# Designing a nanobody against a bacterial PqqD family protein

A phenylalanine on a strand of the target, a bacterial HPr-rel-A system PqqD family protein, meets side chains from the nanobody's framework and all three CDR loops. The site extends from there across neighboring strands to a group of helices.

Target sequence: MNKQLTDITVSDTGFVFNPSTGQTFLLNKTGLFLVKLLQSGVSVKKFPACLEKEYHIQQKEAREDIREFLSLMRDMGFKVEDI

Starting nanobody: QVQLQESGGGLVQAGGSLRLSCAASGRTFSNFVMGWFRQAPGKEREFVTAIDGDGTIINYADSVKGRFTISRDNAKNTAYLQMNSLKPEDTAVYYCAGGDVDDDFGELNEVYWGQGTQVTVSS

Folding the sequences together gives this model.
């Protein structure tokens, strides 16, 4: 089981790279924003407000996008909270 | 199907220069991010540099800043890596990587990899 969000290298171009596993992903800018929030230790419960502030997305709509993002992170082996 | 082909590797003396190319083919992309990774013998693959689709965002690993420059020619779907002031520790197989980045949440954007080109820097 790997919880190593601090091991991920994040490029603003969209590349996210885990040197421990060799996994490489391409994320869009909102996905990168959320990965950076996870790396900073921000609680998932605060993600809707962060997206609303940064991207002007209504919080109720942002929750669905966050669920999809978190499901993706779990599929890649990361342990992340539920929203 | 996207194919990436690297070229330009070889043997060079320390302090010398090489220019790598990576041509992407197979289809036209709206926002194709391209980058370079490298792997030395017995080491893990590491990030070197990347450039976004319009060339606005560029990142370099600390170990290559000031010596390496990434650029792109979108008419040819090709990225270039100019490597100057080469050191023996730059010796590695250099892999081109790339993928199209869309706006949809909940999707992984596929990363395509080249076969790699050997760069050897001798003292």
């Amino acid at each position: 089981m790997n919880k190593q969000l601090t091991d991920i290298t994040v490029s603003d171009t969209g590349f996210v790279f885990n040197p421990s596993t060799g996994q490489t992903f391409l994320l869009n800018k909102t996905g990168l924003f959320l990965v950076k929030l996870l790396q900073s230790g921000v609680s998932v419960k605060k993600f809707p407000a962060c997206l609303e502030k940064e991207y002007h997305i209504q919080q109720k709509e942002a929750r669905e996008d966050i669920r999809e993002f978190l499901s993706l992170m779990r599929d890649m082996g990361f342990k992340v909270e539920d929203i | 199907q996207v194919q990436l082909q690297e070229s330009g590797g070889g043997l060079v003396q320390a302090g010398g220069s090489l220019r790598l190319s990576c041509a992407a083919s197979g289809r036209t992309f709206s926002n194709f991010v391209m980058g370079w990774f490298r792997q030395a013998p017995g080491k893990e693959r590491e990030f070197v540099t990347a450039i976004d689709g319009d060339g606005t965002i560029i990142n370099y690993a600390d170990s290559v800043k000031g010596r390496f420059t990434i650029s792109r020619d979108n008419a040819k779907n090709t990225a270039y890596l100019q490597m100057n002031s080469l050191k023996p520790e730059d010796t590695a197989v250099y892999y081109c990587a790339g993928g199209d980045v869309d706006d949809d949440f909940g999707e992984l954007n596929e990363v395509y990899w080249g076969q790699g080109t050997q760069v050897t820097v001798s003292s």

Every structure and change in binding described here is predicted, not measured. Numbering is sequential along each chain and follows no antibody scheme. Each variant carries replacements in the baseline, the best nanobody so far.

1. What does N to D at position 59, in CDR2, do? It is predicted to be helpful and becomes the baseline. Aspartate keeps a hydrogen bond to the backbone of target D12, loses those to S11 and T13, and sits near the like charge of D12. These contacts do not explain the gain, though elsewhere binder F47 and F105 reach target T9 and I66, respectively.

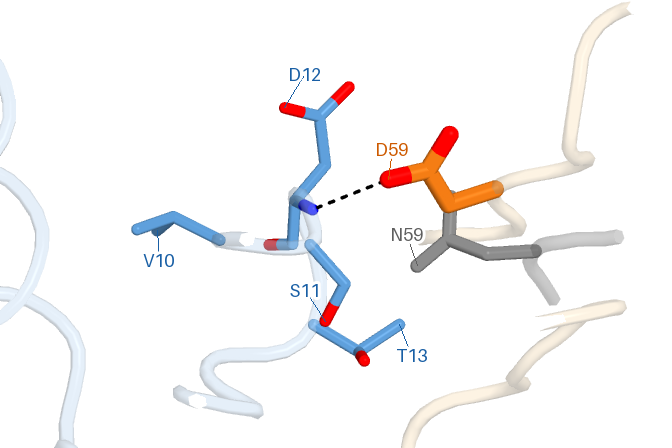
N to D at position 59 beside target S11, D12 and T13, with the old side chain gray, the new one orange and target residues blue. Dashes in these pictures mark polar contacts in a single prediction; a bond that most other predictions lack is treated as absent in the text.

2. How do G to V at position 98 and E to D at position 110, both in CDR3, fare? The pair is predicted to be harmful. Both original residues graze target L26, the glycine also F15, and neither successor holds a steady contact. Their effects cannot be separated.

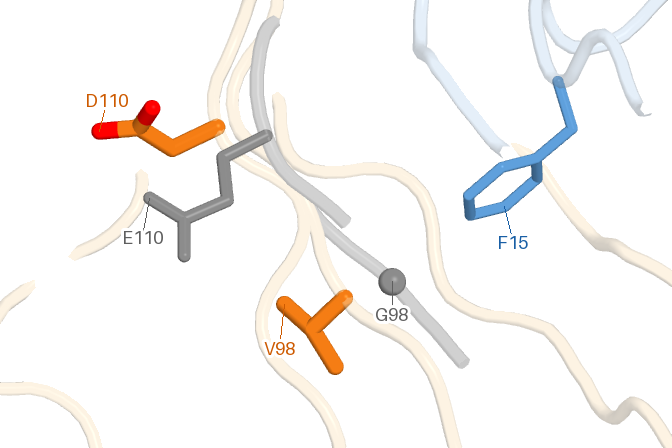
G to V at position 98 and E to D at position 110, with target F15.

3. What about V to G at position 101 with F to H at position 105, in CDR3? The predicted effect is harmful. Valine rests on target L26 and N28, and phenylalanine on T30, L34, L51, D65 and I66. Their successors only brush the target, so lost nonpolar packing is a likely cause.

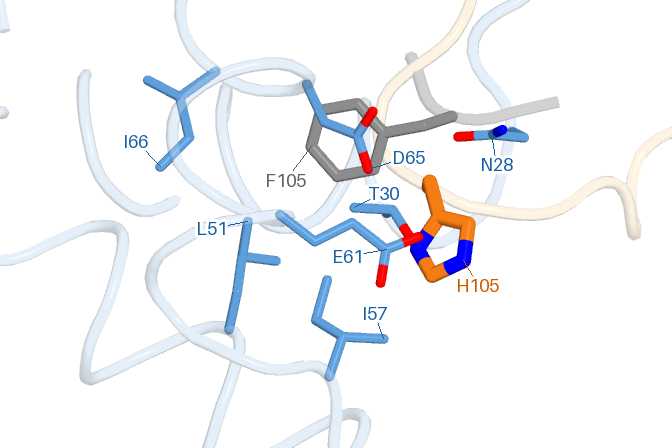
F to H at position 105, with target N28, T30, L51, D65 and I66.

4. What follows from G to P at position 99, in CDR3? It is predicted to be harmful. Proline settles against target L26, which glycine only skims, but binder V101 loses target L26 and N28. The rigid ring may reshape the loop.

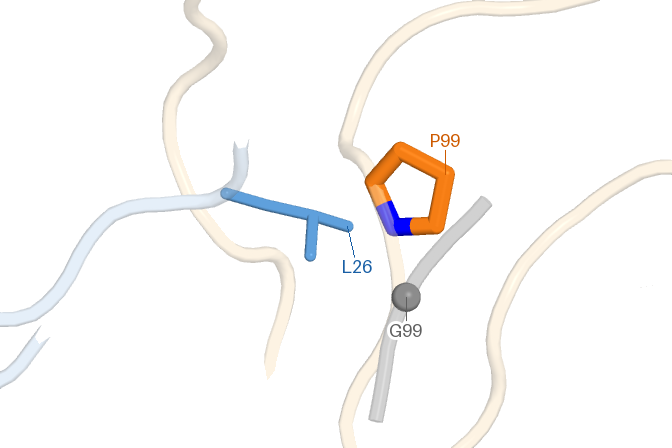
G to P at position 99, with target L26.

5. And G to A at position 99? This is predicted to be very harmful. The variant cannot be placed reliably on the target. The loop may need glycine's flexibility beside target L26, though why alanine fares worse than proline is unclear.

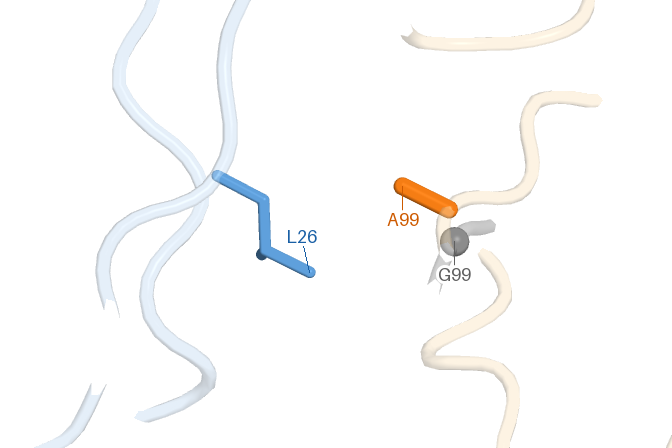
G to A at position 99, with target L26.

6. What comes of I to M at position 57, in CDR2, with G to T at position 98? Together they are predicted to be very harmful. Methionine lies against target D12 and T13 as isoleucine does, threonine hardly reaches target L26, and binder F105 loses target I66. Such modest changes leave the large setback unexplained.

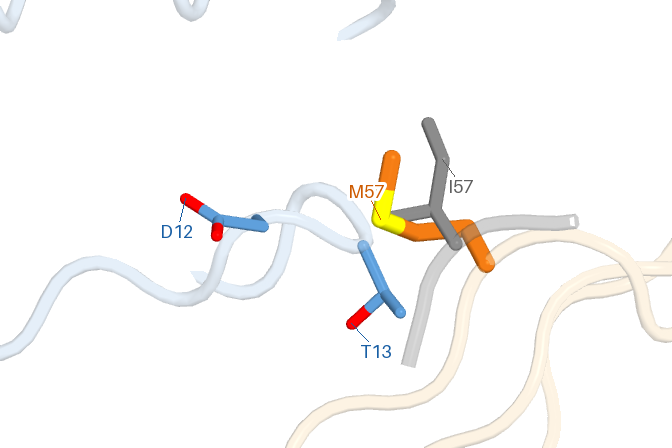
I to M at position 57, with target D12 and T13.

7. How does G to P at position 106, in CDR3, turn out? Predicted to be helpful, it joins the baseline. Glycine's backbone hydrogen bond to target T30 gives way to proline packing against target E68 and F69. Binder F105 and L108 also gain contact with F69, suggesting that the ring organizes a nonpolar cluster on this helix.

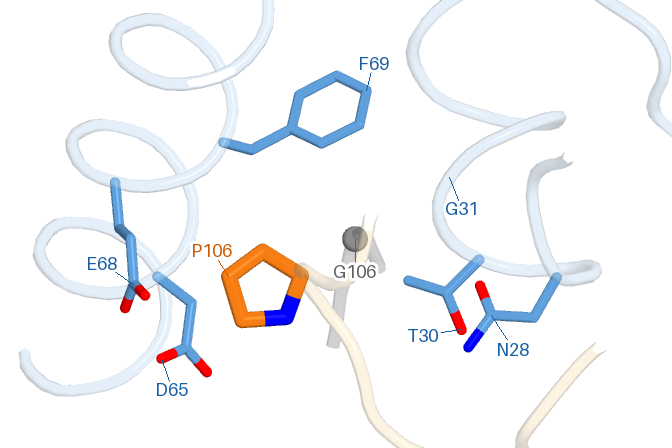
G to P at position 106, with target T30, E68 and F69.

8. What about A to N at position 50, in CDR2, with V to Q at position 111, in CDR3? The combination is predicted to be very harmful, and no dependable binding arrangement emerges. In the baseline, alanine touches target T13 and F15, while valine covers F15, T24, F25 and L26. Larger, polar amides probably suit this mostly hydrophobic patch poorly, but either could be responsible.

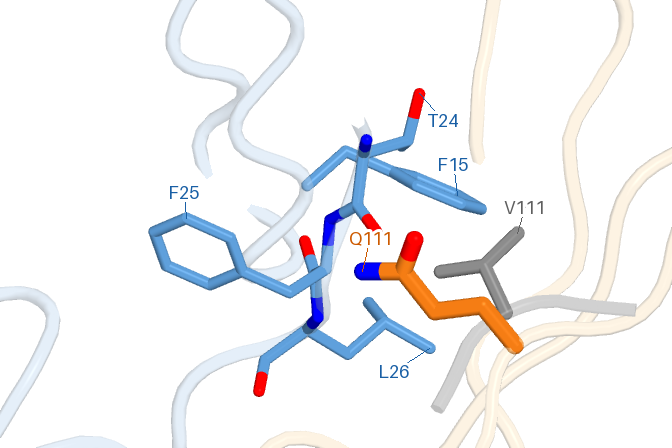
V to Q at position 111, laid onto the earlier design's pose, with target F15, T24, F25 and L26.

9. What does E to P at position 110 do? It is predicted to be very harmful, leaving the nanobody's placement uncertain. Glutamate scarcely meets target L26, but its binder neighbor N109 bonds backbone to backbone with that residue. Proline may distort this strand-like pairing.

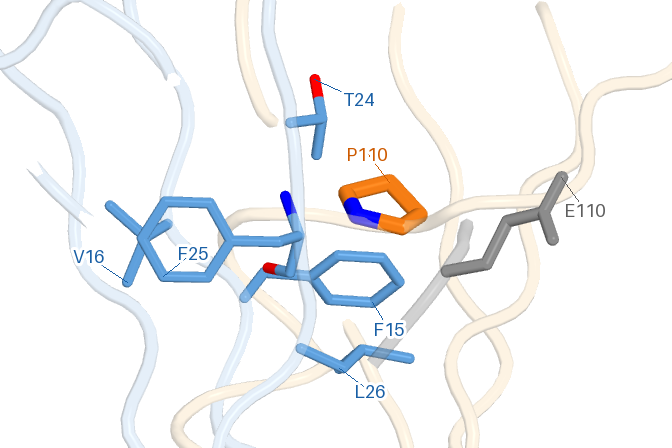
E to P at position 110, laid onto the earlier design's pose, with target F15, T24, F25 and L26.

10. How do I to N at position 51, in CDR2, and F to W at position 105 fare? Their predicted effect is very harmful. Position 51 stays marginal to target T13. Tryptophan leaves phenylalanine's spot among target T30, G31, L34, L51 and F69 for target I57, E61 and A62. It may be too bulky, though the asparagine could also disturb the nanobody's fold.

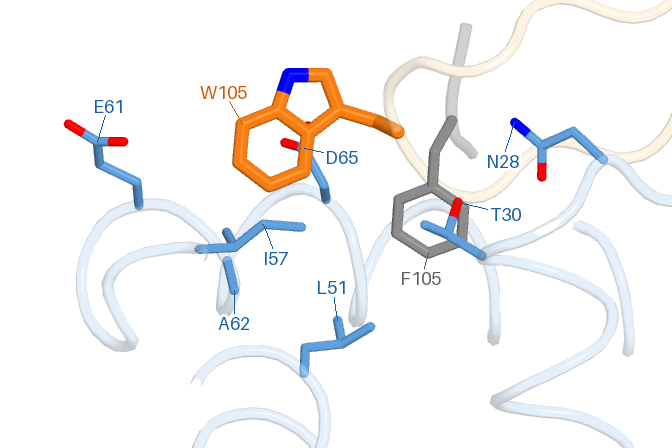
F to W at position 105, with target T30, I57, E61, A62 and D65.

11. What happens with N to R at position 109, in CDR3? The replacement is predicted to be harmful. Backbone pairing with target L26 survives, but asparagine's additional hydrogen bond and packing there disappear. Arginine may be too long to take over that role.

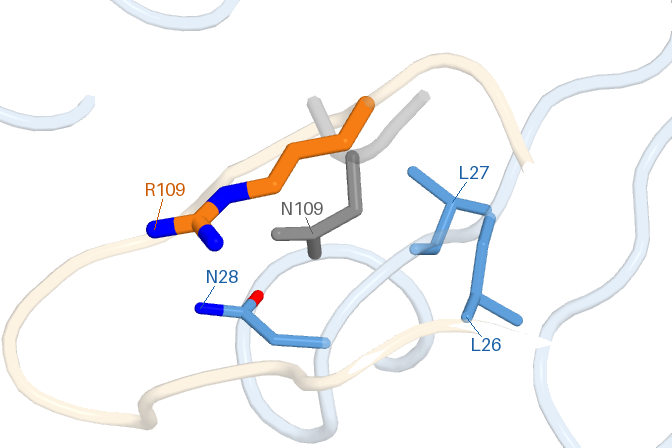
N to R at position 109, with target L26, L27 and N28.

12. And D to Y at position 104, in CDR3? It is predicted to be harmful. Aspartate only grazes target N28, whereas tyrosine reaches target I57 and bonds through its backbone to T30. However, binder F105 loses its packing against target T30, G31 and L34, which probably outweighs those gains.

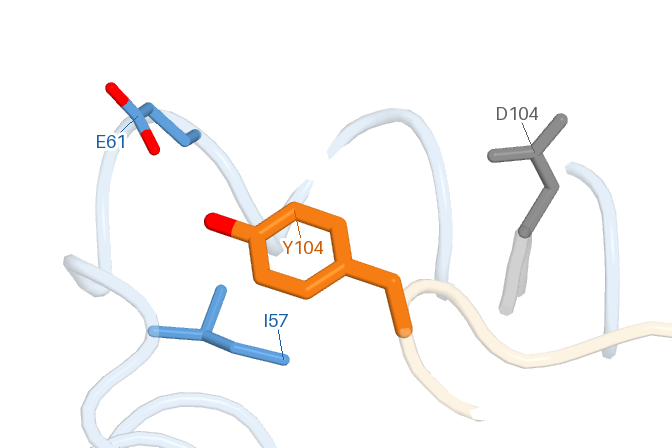
D to Y at position 104, the old binder laid onto the new pose, with target I57 and E61.

13. What does L to M at position 108, in CDR3, bring? A harmful effect is predicted. Methionine retains leucine's contacts with target F25, F69, L72 and M73 and adds L27. Yet binder F105 again slips from target T30, G31 and L34, so the cost may lie elsewhere in the loop.

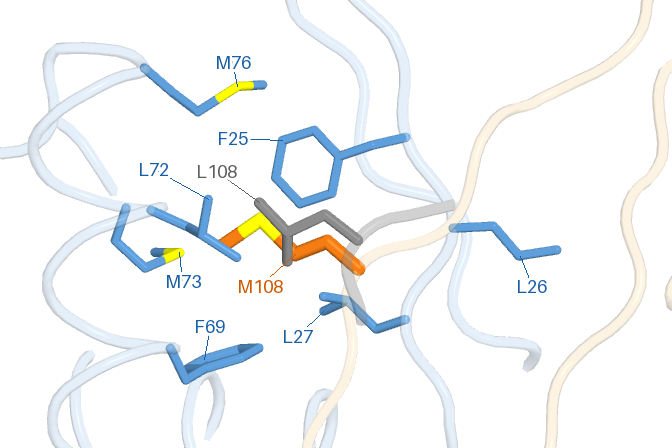
L to M at position 108, with target F25, L27, F69, L72 and M73.

14. How does G to E at position 98 fare? It is predicted to be harmful. Glycine lightly touches target F15 and L26, and glutamate only F15. As the variants with valine and threonine here also lose ground, there may be little room for a side chain.

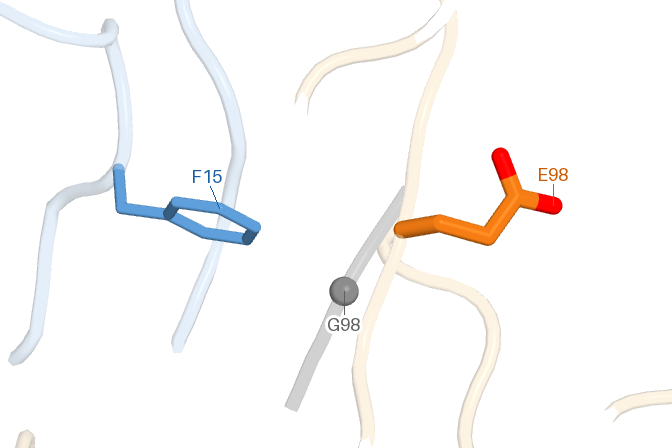
G to E at position 98, with target F15.

15. What about D to P at position 102 with L to I at position 108, both in CDR3? The pair is predicted to be helpful, and both enter the baseline. Proline trades a backbone hydrogen bond to target N28 for packing along L26, L27 and N28. Isoleucine keeps target F25 and L72 and exchanges F69 and M73 for L27 and M76. A closer nonpolar fit is plausible, but neither replacement can take the credit alone.

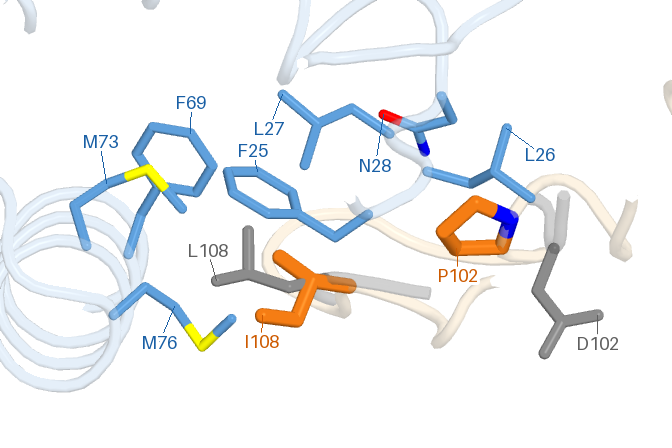
D to P at position 102 and L to I at position 108, with target F25, L26, L27, N28 and M76.

16. What comes of E to S at position 107, in CDR3, with N to A at position 109? Together they are predicted to be harmful. Glutamate barely reaches the target, while serine gains backbone bonds to target N28, and alanine preserves the pairing with target L26. Binder P102, however, comes away from target L26 and L27, perhaps costing more than the new bonds supply.

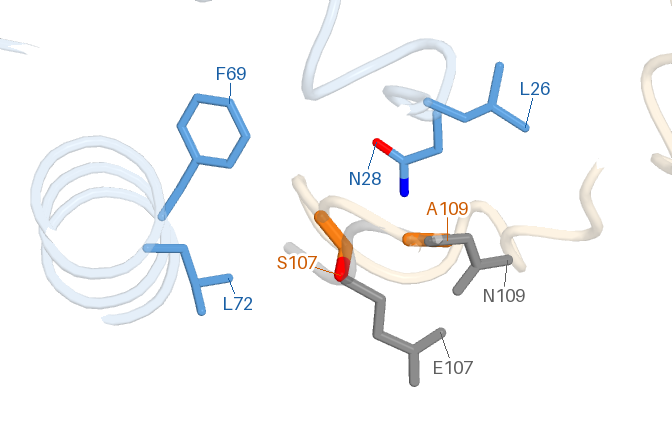
E to S at position 107 and N to A at position 109, with target L26 and N28.

17. What does F to S at position 105 do? This is predicted to be harmful. Of the ring's packing against target T30, G31, L34, D65 and F69, serine keeps only D65. Its new backbone hydrogen bond to target N28 apparently cannot make up for the lost burial.

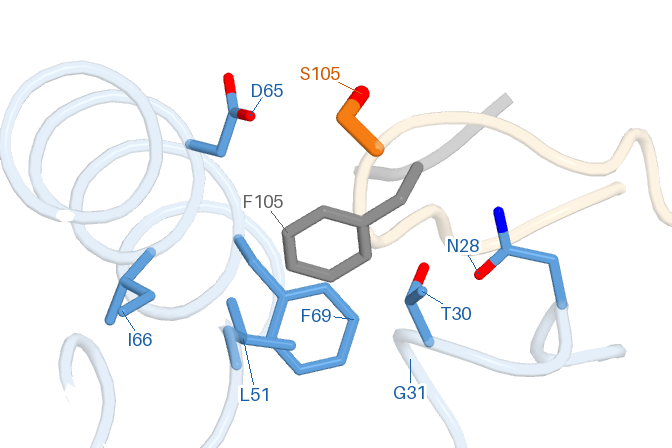
F to S at position 105, with target N28, T30, G31, D65 and F69.

18. How do D to N at position 59 and E to P at position 110 turn out? They are predicted to be very harmful. Asparagine regains the backbone of target T13 but loses the baseline's hydrogen bond to S11, and proline gives up a faint contact with target L26. Variant 9 suggests that proline is the main cause, though the reversal at 59 may contribute.

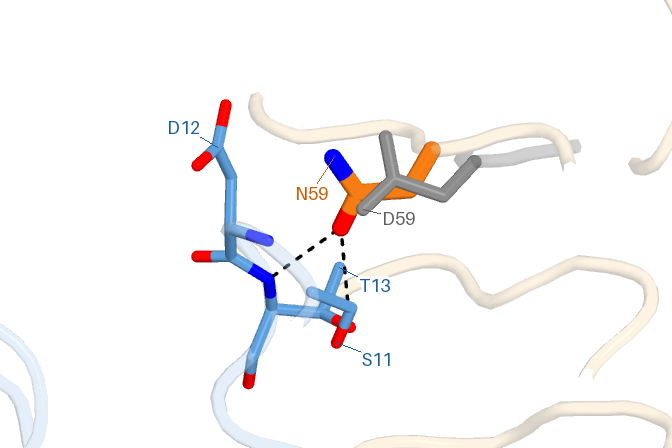
D to N at position 59, with target S11, D12 and T13.

19. What happens with D to S at position 100, in CDR3? It is predicted to be harmless, with no clear gain, so the baseline stays. Both residues merely skim target L26, which may be why the choice matters little.

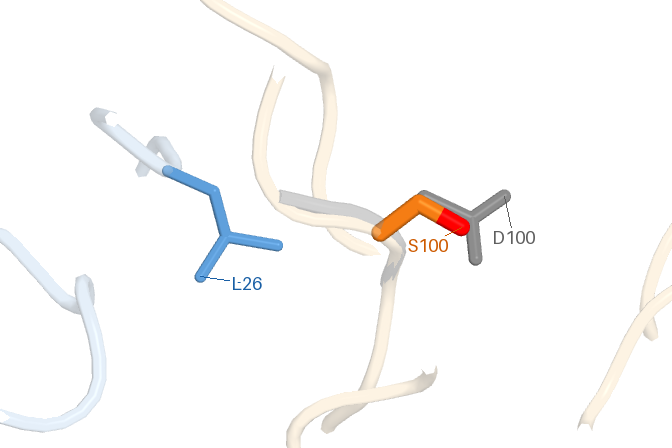
D to S at position 100, with target L26.

The best design is variant 15, which carries D59, P102, P106 and I108. Its modelled interface is confident, and it is predicted to bind far better than the starting nanobody.

Final sequence: QVQLQESGGGLVQAGGSLRLSCAASGRTFSNFVMGWFRQAPGKEREFVTAIDGDGTIIDYADSVKGRFTISRDNAKNTAYLQMNSLKPEDTAVYYCAGGDVPDDFPEINEVYWGQGTQVTVSS

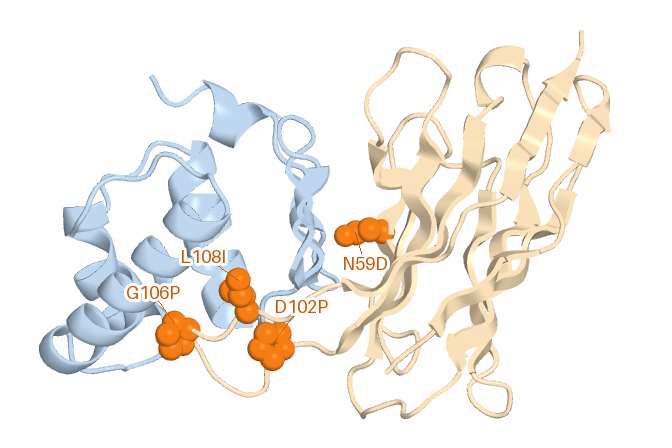
The final complex, with the target pale blue, the binder pale orange and side chains that differ from the start as orange spheres.

The predictions favor a binder that covers both the target's strands and its helices with nonpolar side chains. Binder V33, F37, A50, A97 and V111 surround target F15, while D59 is preferred to asparagine beside target S11 and D12. On the helices, the binder does best with phenylalanine at 105 and proline at 106. Binder P102 and I108, favored as a pair, cover target F25 through N28, and binder N109 pairs with the backbone of target L26.

The predictions also favor keeping glycine at binder positions 98 and 99, and avoiding proline at 110, arginine at 109 and polar amides together at 50 and 111. Extra contacts tend to be a poor trade when they pull binder V101, P102 or F105 away from most of their packing partners.